# Shaping an antibody against a Kocuria WhiB family regulator

The starting design is an antibody Fv, a paired heavy and light variable domain, modelled against a WhiB family transcriptional regulator from Kocuria. Every structure and outcome here comes from computation, and no binding has been measured.

Target sequence: MSGGHDRLLRKLEEIQRQAPQAIPCRSSNSTAWITGTPQDTWYAQARCQSCPARIACATYAVDAREPAGVWGGLTPKERASLTTQRRRAELTKKEAAA

Starting design: VH: QVQLVQSGAEVKKPGSSVKVSCKASGGIYGNYAISWVRQAPGQGLEWMGWIFPMLDIPNYAQKFQGRVIITADESSNTAYMELNSLKSEDTAVYYCAKEPLYSYDGGKTHYVKDLDIWGQGTMVTVSS VL: DIVLTQTPLSLPVSLGDQASISCRSSQSLLDSDGDTYLHWYLQKPGQSPKLLIYKVSNRFSGVPDRFSGSGSGTDFTLKISRVEAEDLGVYFCSQTDDDDDITFGAGTKLELK

Predicted starting complex, target first:
């Protein structure tokens, strides 16, 4: 269980209390974020662009290495690429400091 | 429609640093990276690195490791490239460019890794 | 690093000619995902480069159909079926590798005879 997941959920709940319909993945078409079909993926990515939690959601999913679904407008493939580049950047910092 | 507008030309002495800015209309925190590419006078294009601003993830070309720092600032929608320990060989036009993670074509999402929109360029002259 | 070799470095033409530009890679550009991230850019005099062709053969938005790209593995070609004055400038190929590092060819200058 990730403390990051709980922090994300608390942030989503706070936003929804202030703006109940602001989080598109918690709408009536929420399955589009998880089915993985090309049409659903495009729809979910587009709707995430206006989400007030987009950055928090994407940050969590990359950090936690979520294996599936659209998080913060990012697909699993996009998140895997970014995870690789973050690790590369961290290794470069360690080499420079040594 | 993202547009990239860069800071003005600079003249620098060897050993100093330069920091070039790249302002993205419509926001810097989209699902794209900002790449930096330079071009010495009469020469070809040389990639320096990129940043994915939304998650603050940089990537640097090996040639520039330790000399280049690429950052982004959401409040001003601006990416920055700082090049340290300048030499005369660093005289070039410096471009920023948008590198989308994916493109939508034919009803499908495609991974593309190209540079689709470029800034106007910033001339940096390093002379003693 | 992957090296891209463009030939010719200078290509003199008359308007209306066909033109063909080669880009050869020091190693296969076939990515592990089955795609090839080989792109072509045109830089007109005094301008920034502009994306022309992405992923070998796909024309970017607004690019005329007289431009076509082809190739696989290590050998790639950009063709212009009928050169127009607006096509003059320097053409660069690029590749993006598995580590998201980008390299460019040295460029091919398309110019009038």

Residues are numbered sequentially along each chain. The antibody sits on a mostly helical surface. Heavy CDR-H1 meets target R54, I55, G73 and L74, while CDR-H2 lays hydrophobic side chains against target I55, V62 and L82. CDR-H3 stretches from target P38 and W42 to E78 and S81, and acidic light-chain residues face target K77 and R88. This design is the current lead as we begin.

## 1. Heavy Y29F and Y104K

Heavy Y29 rests against target I55 and hydrogen-bonds through its backbone to target R54. Heavy Y104 leans on target W42. What happens if the first loses its hydroxyl and the second becomes lysine?

Result: The design ranks worse. It has no reliable pose, so there are no new contacts to read. Lysine may be a poor substitute for a ring beside tryptophan, but either change could be responsible.

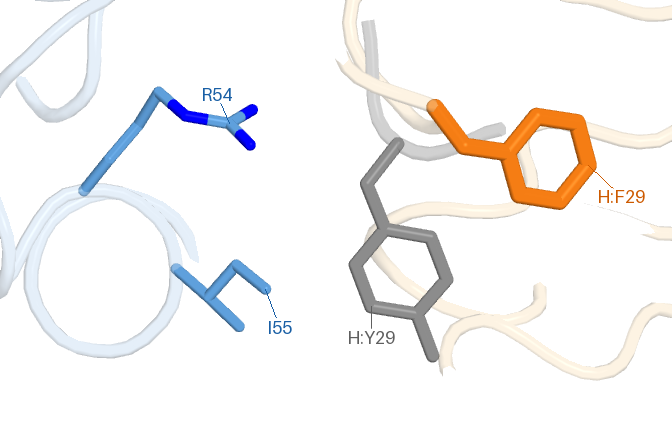
Heavy Y29F near target R54 and I55, with the old side chain gray, the new one orange and target residues blue. The close-ups each come from a single predicted structure, whose polar contacts are dashed; the description keeps to bonds found in a majority of the models.

## 2. Heavy N59K and light D99E

Heavy N59 hydrogen-bonds to target Q85 and R88, as does the backbone of light D99. How do a lysine and a longer acid fare here?

Result: The pair ranks worse than the current lead, and its placement is uncertain. Repulsion between lysine and target R88 is plausible, though the glutamate's effect cannot be separated.

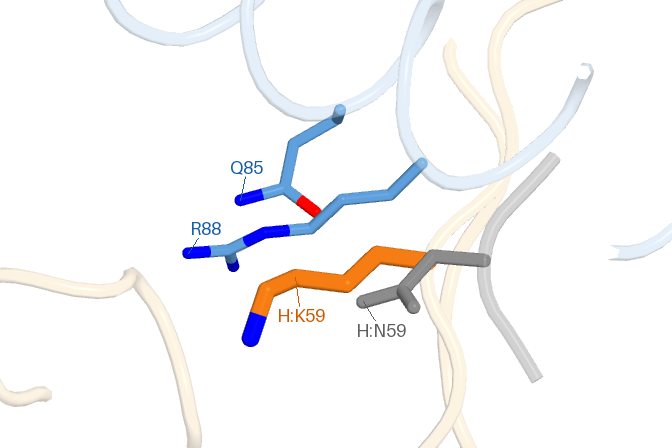
Heavy N59K beside target Q85 and R88.

## 3. Heavy Y111G and light D33E

Heavy Y111 lies against target K77 and hydrogen-bonds to target S81, while light D33 forms a salt bridge with that same lysine. What comes of removing the ring and lengthening the acid?

Result: The ranking is about the same, and the current lead stays. Glycine makes no lasting contact, and glutamate touches target K77 without the salt bridge. Heavy N31 gains a bond to the backbone of target G72, while heavy N59 lets go of target R88. The original contacts appear dispensable here, or their loss is offset.

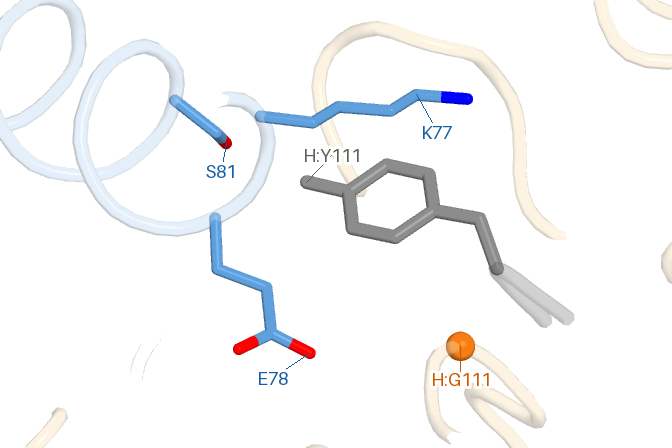
Heavy Y111G with target K77, E78 and S81.

## 4. Heavy L55I and Y102F

Heavy L55 nestles against target A58, T59 and V62, its backbone bonded to target R86. Heavy Y102 touches target Q45 and E78. Do two conservative changes matter?

Result: They rank worse, and the model cannot settle on a pose. Isoleucine's earlier branching may fit poorly, or the tyrosine hydroxyl may be missed among polar neighbours.

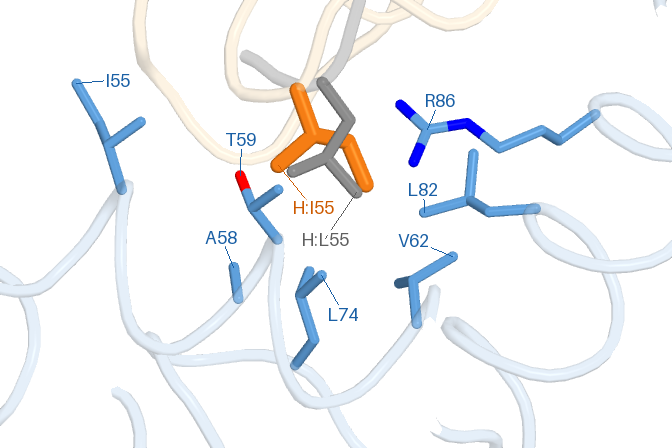
Heavy L55I among target I55, A58, T59, V62, L74, L82 and R86.

## 5. Heavy T109R and light D101T

Heavy T109 only grazes target T41, W42 and Q45. Light D101 forms a salt bridge with target R88. What follows from adding a long positive side chain and removing an acid?

Result: A worse ranking follows, with no dependable pose. Arginine could crowd the target helix, or threonine may offer target R88 too little in place of the charge.

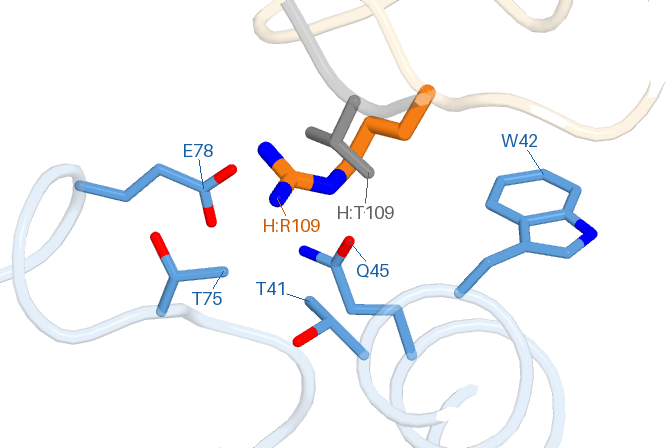
Heavy T109R near target T41, W42, Q45, T75 and E78.

## 6. Heavy Y29W and Y104V

Heavy Y29, beside target R54 and I55, grows into tryptophan. Heavy Y104, against target W42, shrinks to valine. How does this redistribution of bulk fare?

Result: It ranks worse, and the binder's position is unresolved. As in round 1, heavy 29 loses tyrosine while heavy 104 loses its ring, so both remain suspects.

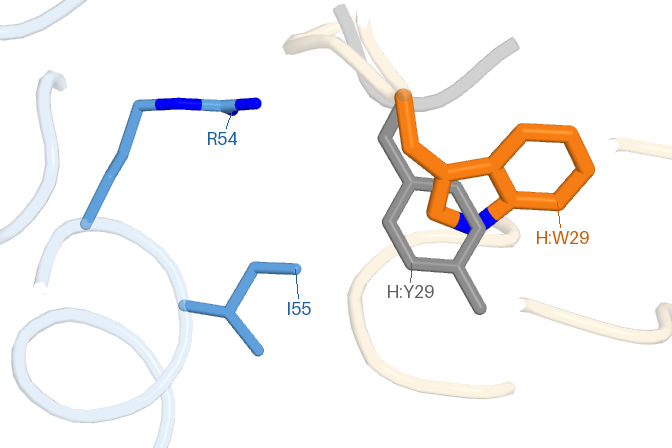
Heavy Y29W next to target R54 and I55.

## 7. Heavy V112T and light I102V

Neither heavy V112 in CDR-H3 nor light I102 in CDR-L3 keeps a regular contact with the target. Does making the first polar and the second smaller have any effect?

Result: The design ranks worse and lacks a trustworthy pose. Target contacts do not explain this. These residues may support the shape of their loops.

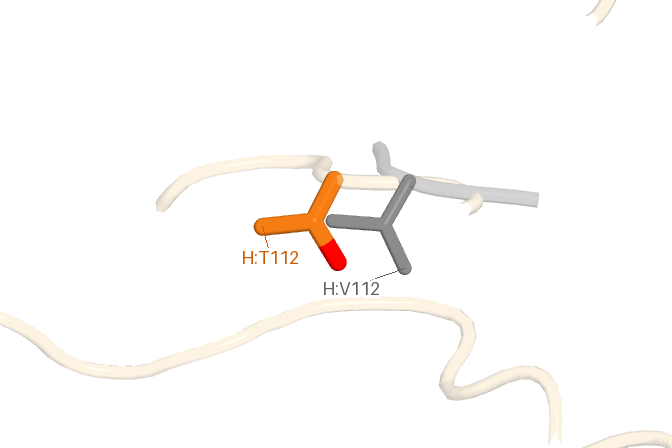
Heavy V112T, with no target residue close enough to draw.

## 8. Heavy N59D and Y102M

Heavy N59, bonded to target Q85 and R88, becomes an acid. Heavy Y102, against target Q45 and E78, becomes a flexible methionine. Where does this combination land?

Result: It ranks worse, with no clear placement. Aspartate should suit a neighbouring arginine, so losing the tyrosine is the likelier cost, although neither change is isolated.

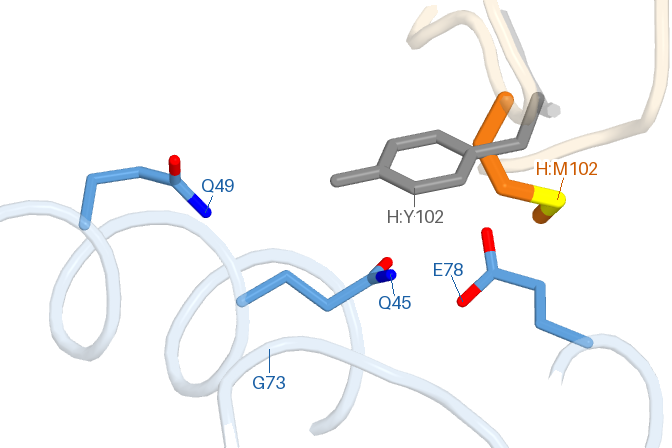
Heavy Y102M with target Q45, Q49, G73 and E78.

## 9. Heavy W50S and T109S

Heavy W50 presses against target Q85, and heavy T109 skims target T41, W42 and Q45. What happens when both become serine?

Result: The design ranks better and becomes the current lead, carrying both changes forward. Heavy S109 makes a backbone-to-backbone bond with target P38, fits against target T41 and W42, and hydrogen-bonds to target Q45. Heavy S50 has no consistent contact, but light D100 gains a bond to target Q85. Some contacts fade, including heavy L55 with target A58. Less bulk may let the loops seat differently, but neither serine can take sole credit.

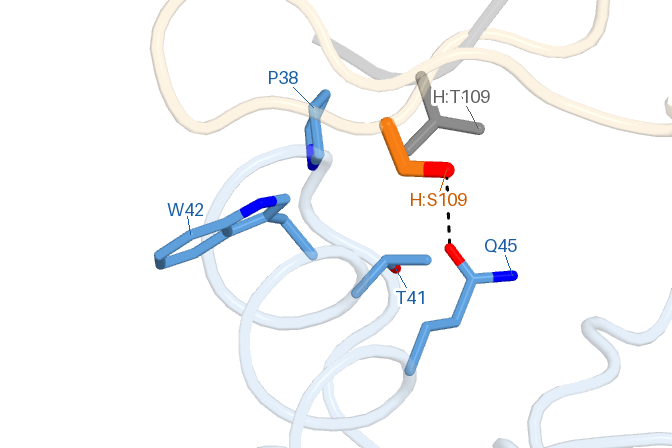
Heavy T109S beside target P38, T41, W42 and Q45.

## 10. Heavy N31K

In the current lead, heavy N31 hydrogen-bonds to target R54 and the backbone of target G73, and touches target L74. How does lysine do in its place?

Result: It ranks far worse. Lysine keeps the target G73 and L74 contacts and adds a salt bridge to target E78, but the bond to target R54 disappears. Heavy S109 also loses target P38, T41 and W42. A long positive side chain near an arginine probably shifts the fit, and the salt bridge does not make up for it.

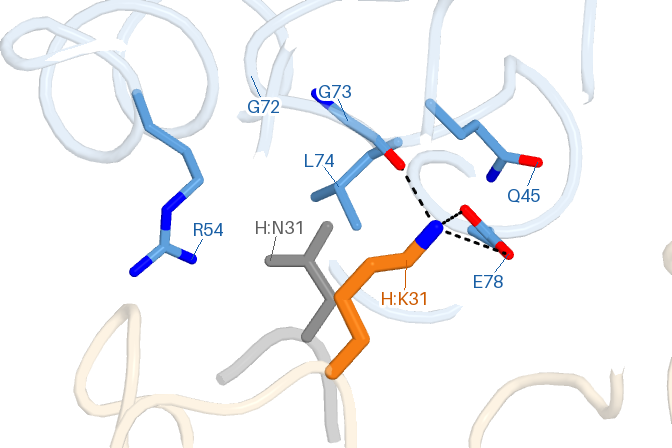
Heavy N31K among target Q45, R54, G72, G73, L74 and E78.

## 11. Heavy N31Q

Glutamine keeps the amide with which heavy N31 meets target R54 and G73, beside L74, but is one carbon longer. Does length alone matter?

Result: This version ranks worse. Glutamine holds target G73 and reaches target Q49, but gives up R54 and L74. Both longer side chains lose the bond to target R54, suggesting that asparagine's short reach suits the site.

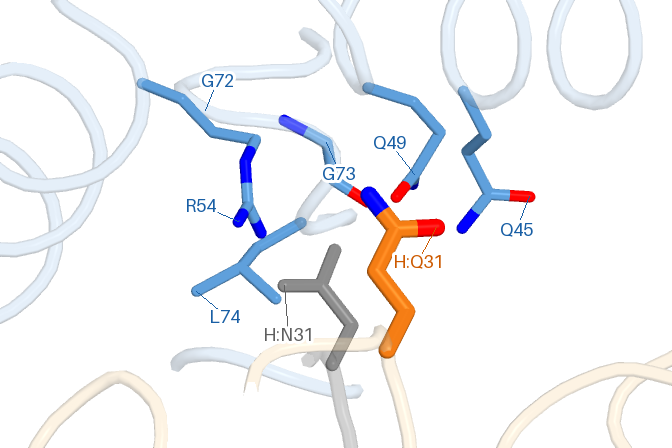
Heavy N31Q among target Q45, Q49, R54, G72, G73 and L74.

## 12. Heavy Y29F and Y104F

Heavy Y29 contacts target R54 and I55, and heavy Y104 now touches target W42 and Q45. What if both keep their rings and lose their hydroxyls?

Result: Together they rank worse. Heavy F104 keeps its neighbours, whereas heavy F29 only brushes target R54, losing the backbone bond and the contact with target I55. That points toward heavy 29, where tyrosine may help position the loop.

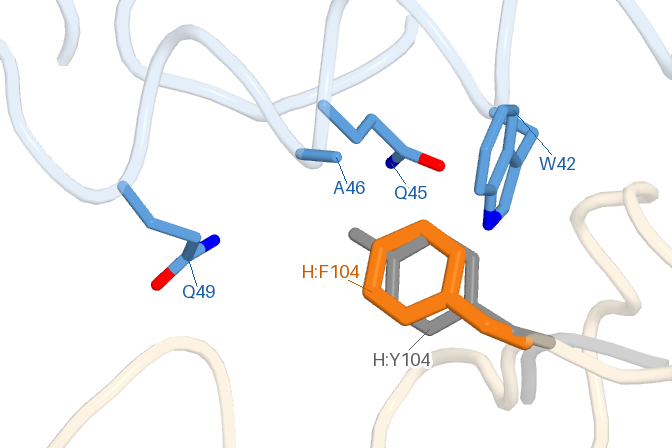
Heavy Y104F with target W42, Q45, A46 and Q49.

## 13. Heavy Y102R

Heavy Y102 lies against target Q45 and E78. What does arginine, charged opposite to the glutamate, do here?

Result: The change ranks worse, even though arginine hydrogen-bonds to target Q45 and forms a salt bridge with target E78. Exposed polar contacts compete with water and may be worth less than tyrosine's fit. Phenylalanine and methionine also appeared in worse designs, though alongside other changes.

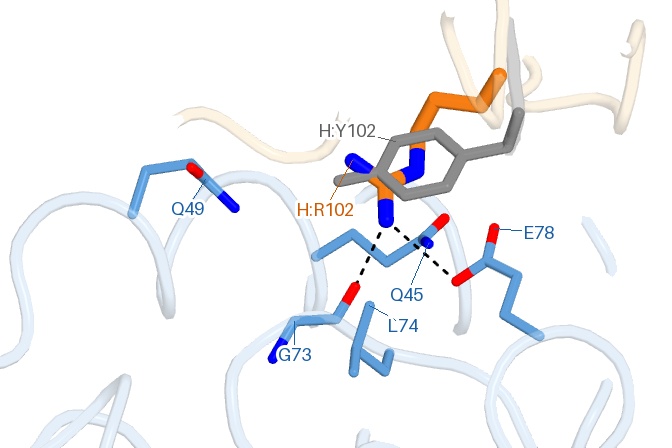
Heavy Y102R near target Q45, Q49, G73, L74 and E78.

## 14. Heavy F52G and L55Y

Heavy F52 covers target L82, and heavy L55 sits against target T59 and V62. What results from removing a ring at one position and adding one at the other?

Result: The design ranks far worse, with no credible pose. Glycine probably leaves a gap in the hydrophobic contact, and tyrosine may be too large for leucine's place. Either could be the cause.

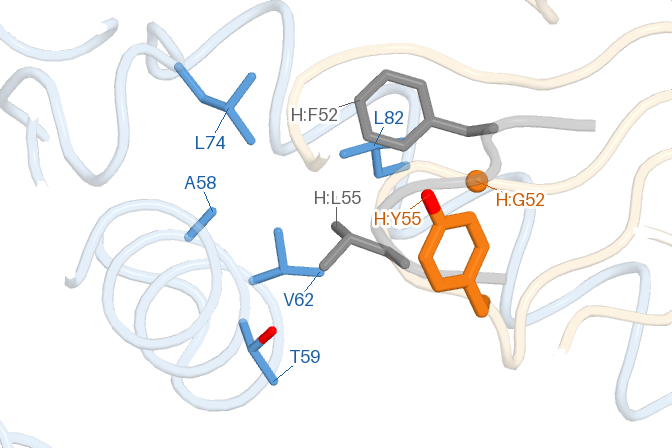
Heavy L55Y and F52G with target A58, T59, V62, L74 and L82.

## 15. Heavy S109D

Heavy S109 bonds to target P38 and Q45 and touches target T41 and W42. How does a negative charge fare there?

Result: The ranking hardly moves, and the current lead is kept. Aspartate holds no stable contact, heavy K108 leaves target P38, and heavy K113 comes near the like-charged target K77. The contacts do not explain the tie, which cautions against crediting round 9 to heavy S109 alone.

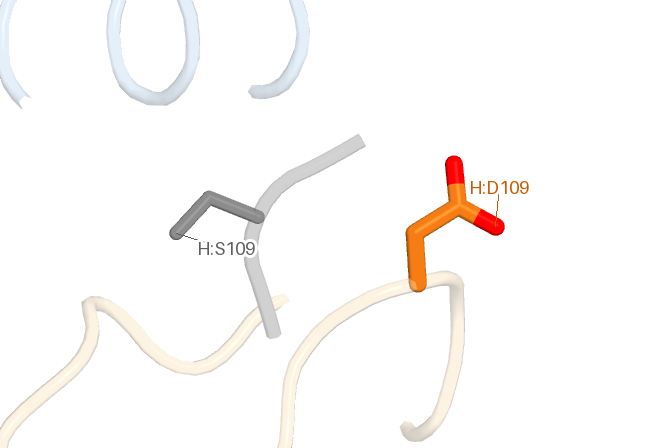
Heavy S109D, with the old binder laid onto the new pose and no target residue close enough to draw.

## 16. Heavy L101V and Y104W

Heavy L101 touches target E78, and heavy Y104 meets target W42 and Q45. What do a shorter aliphatic side chain and a larger ring do?

Result: The design ranks about level with the current lead, and neither change is kept. Valine still reaches target E78, while tryptophan keeps target W42 but loses Q45. Both positions seem to allow some variation in size.

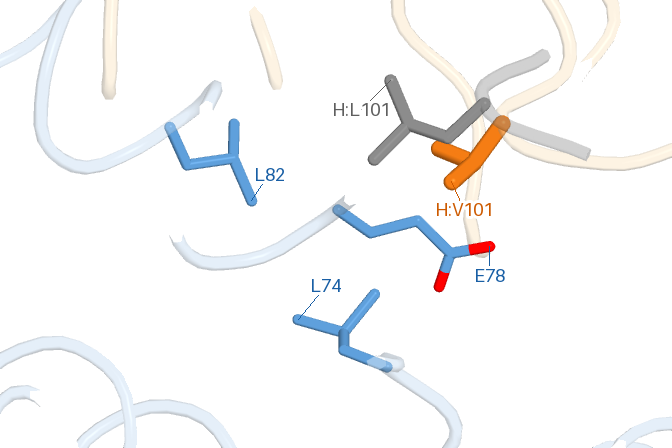
Heavy L101V beside target L74, E78 and L82.

## 17. Heavy N59D and light D101Y

Heavy N59 touches target Q85 and hydrogen-bonds to target R88, which forms a salt bridge with light D101. What if the acid moves to the heavy chain and a ring takes its old place?

Result: This ranks better, and both changes enter the current lead. Heavy D59 takes over the salt bridge, while light Y101 lies against target R88 and hydrogen-bonds to it. Heavy Y111 regains its bond to target S81. Arginine has both a charge and a flat face, and the pair probably serves both, though their shares are unknown.

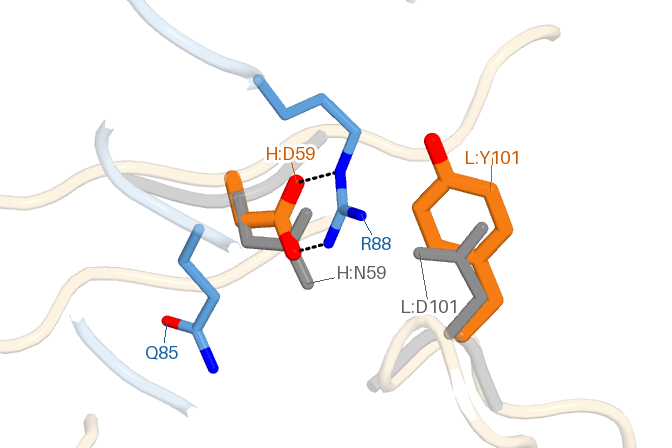
Heavy N59D and light D101Y with target Q85 and R88.

## 18. Heavy Y104F

In the current lead, heavy Y104 rests on target W42. What does removing only its hydroxyl do?

Result: The design ranks better, and the change is kept. Phenylalanine contacts target W42, Q45 and A46, perhaps because a ring with no polar tip settles more closely against the helix. This strengthens the suspicion that heavy Y29F caused the setback in round 12, although the background differs.

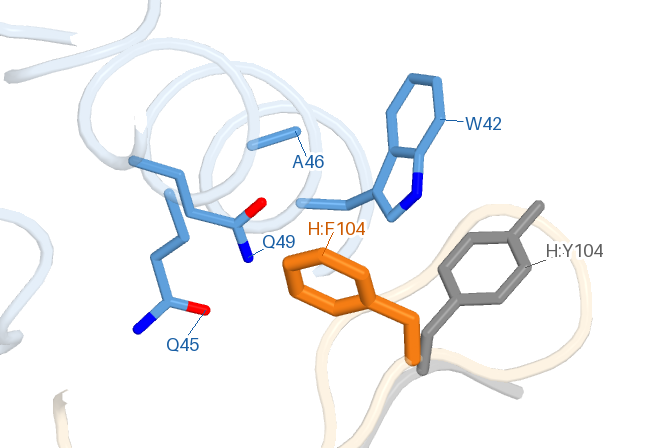
Heavy Y104F against target W42, Q45, A46 and Q49.

## The final design

The best design overall comes from round 18 and carries heavy W50S, N59D, Y104F and T109S with light D101Y. It ranks far better than the start, and its interface is predicted with confidence.

Final design: VH: QVQLVQSGAEVKKPGSSVKVSCKASGGIYGNYAISWVRQAPGQGLEWMGSIFPMLDIPDYAQKFQGRVIITADESSNTAYMELNSLKSEDTAVYYCAKEPLYSFDGGKSHYVKDLDIWGQGTMVTVSS VL: DIVLTQTPLSLPVSLGDQASISCRSSQSLLDSDGDTYLHWYLQKPGQSPKLLIYKVSNRFSGVPDRFSGSGSGTDFTLKISRVEAEDLGVYFCSQTDDDDYITFGAGTKLELK

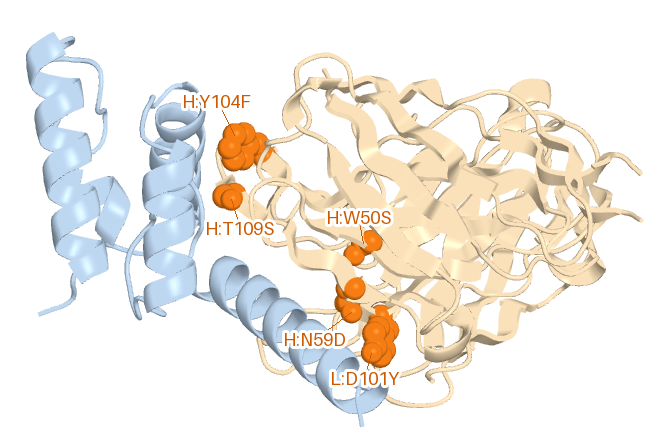
The whole final complex, with the target pale blue, the binder pale orange and side chains that differ from the start as orange spheres.

## What this target wants

The predictions favor a hydrophobic core of heavy F52, M54, L55 and I57 against target I55, T59, V62 and L82. Beside it, they favor tyrosine at heavy 29 and a short amide at heavy 31 for target R54, with tyrosine at heavy 102 against target Q45 and E78.

Target W42 is best served by a ring at heavy 104, preferably phenylalanine, and target R88 by an acid at heavy 59 paired with tyrosine at light 101. Serines at heavy 50 and 109 are favored together. Light D31 and D33 meet target K77 in the final model, though the salt bridge from light D33 appears less critical.

The predictions argue against lengthening heavy 31, reshaping the CDR-H2 core, or assuming that residues without target contacts are free to change. They also discourage trading a well-fitted side chain just to gain a salt bridge, since lysine at heavy 31 and arginine at heavy 102 each reach target E78 and still rank worse.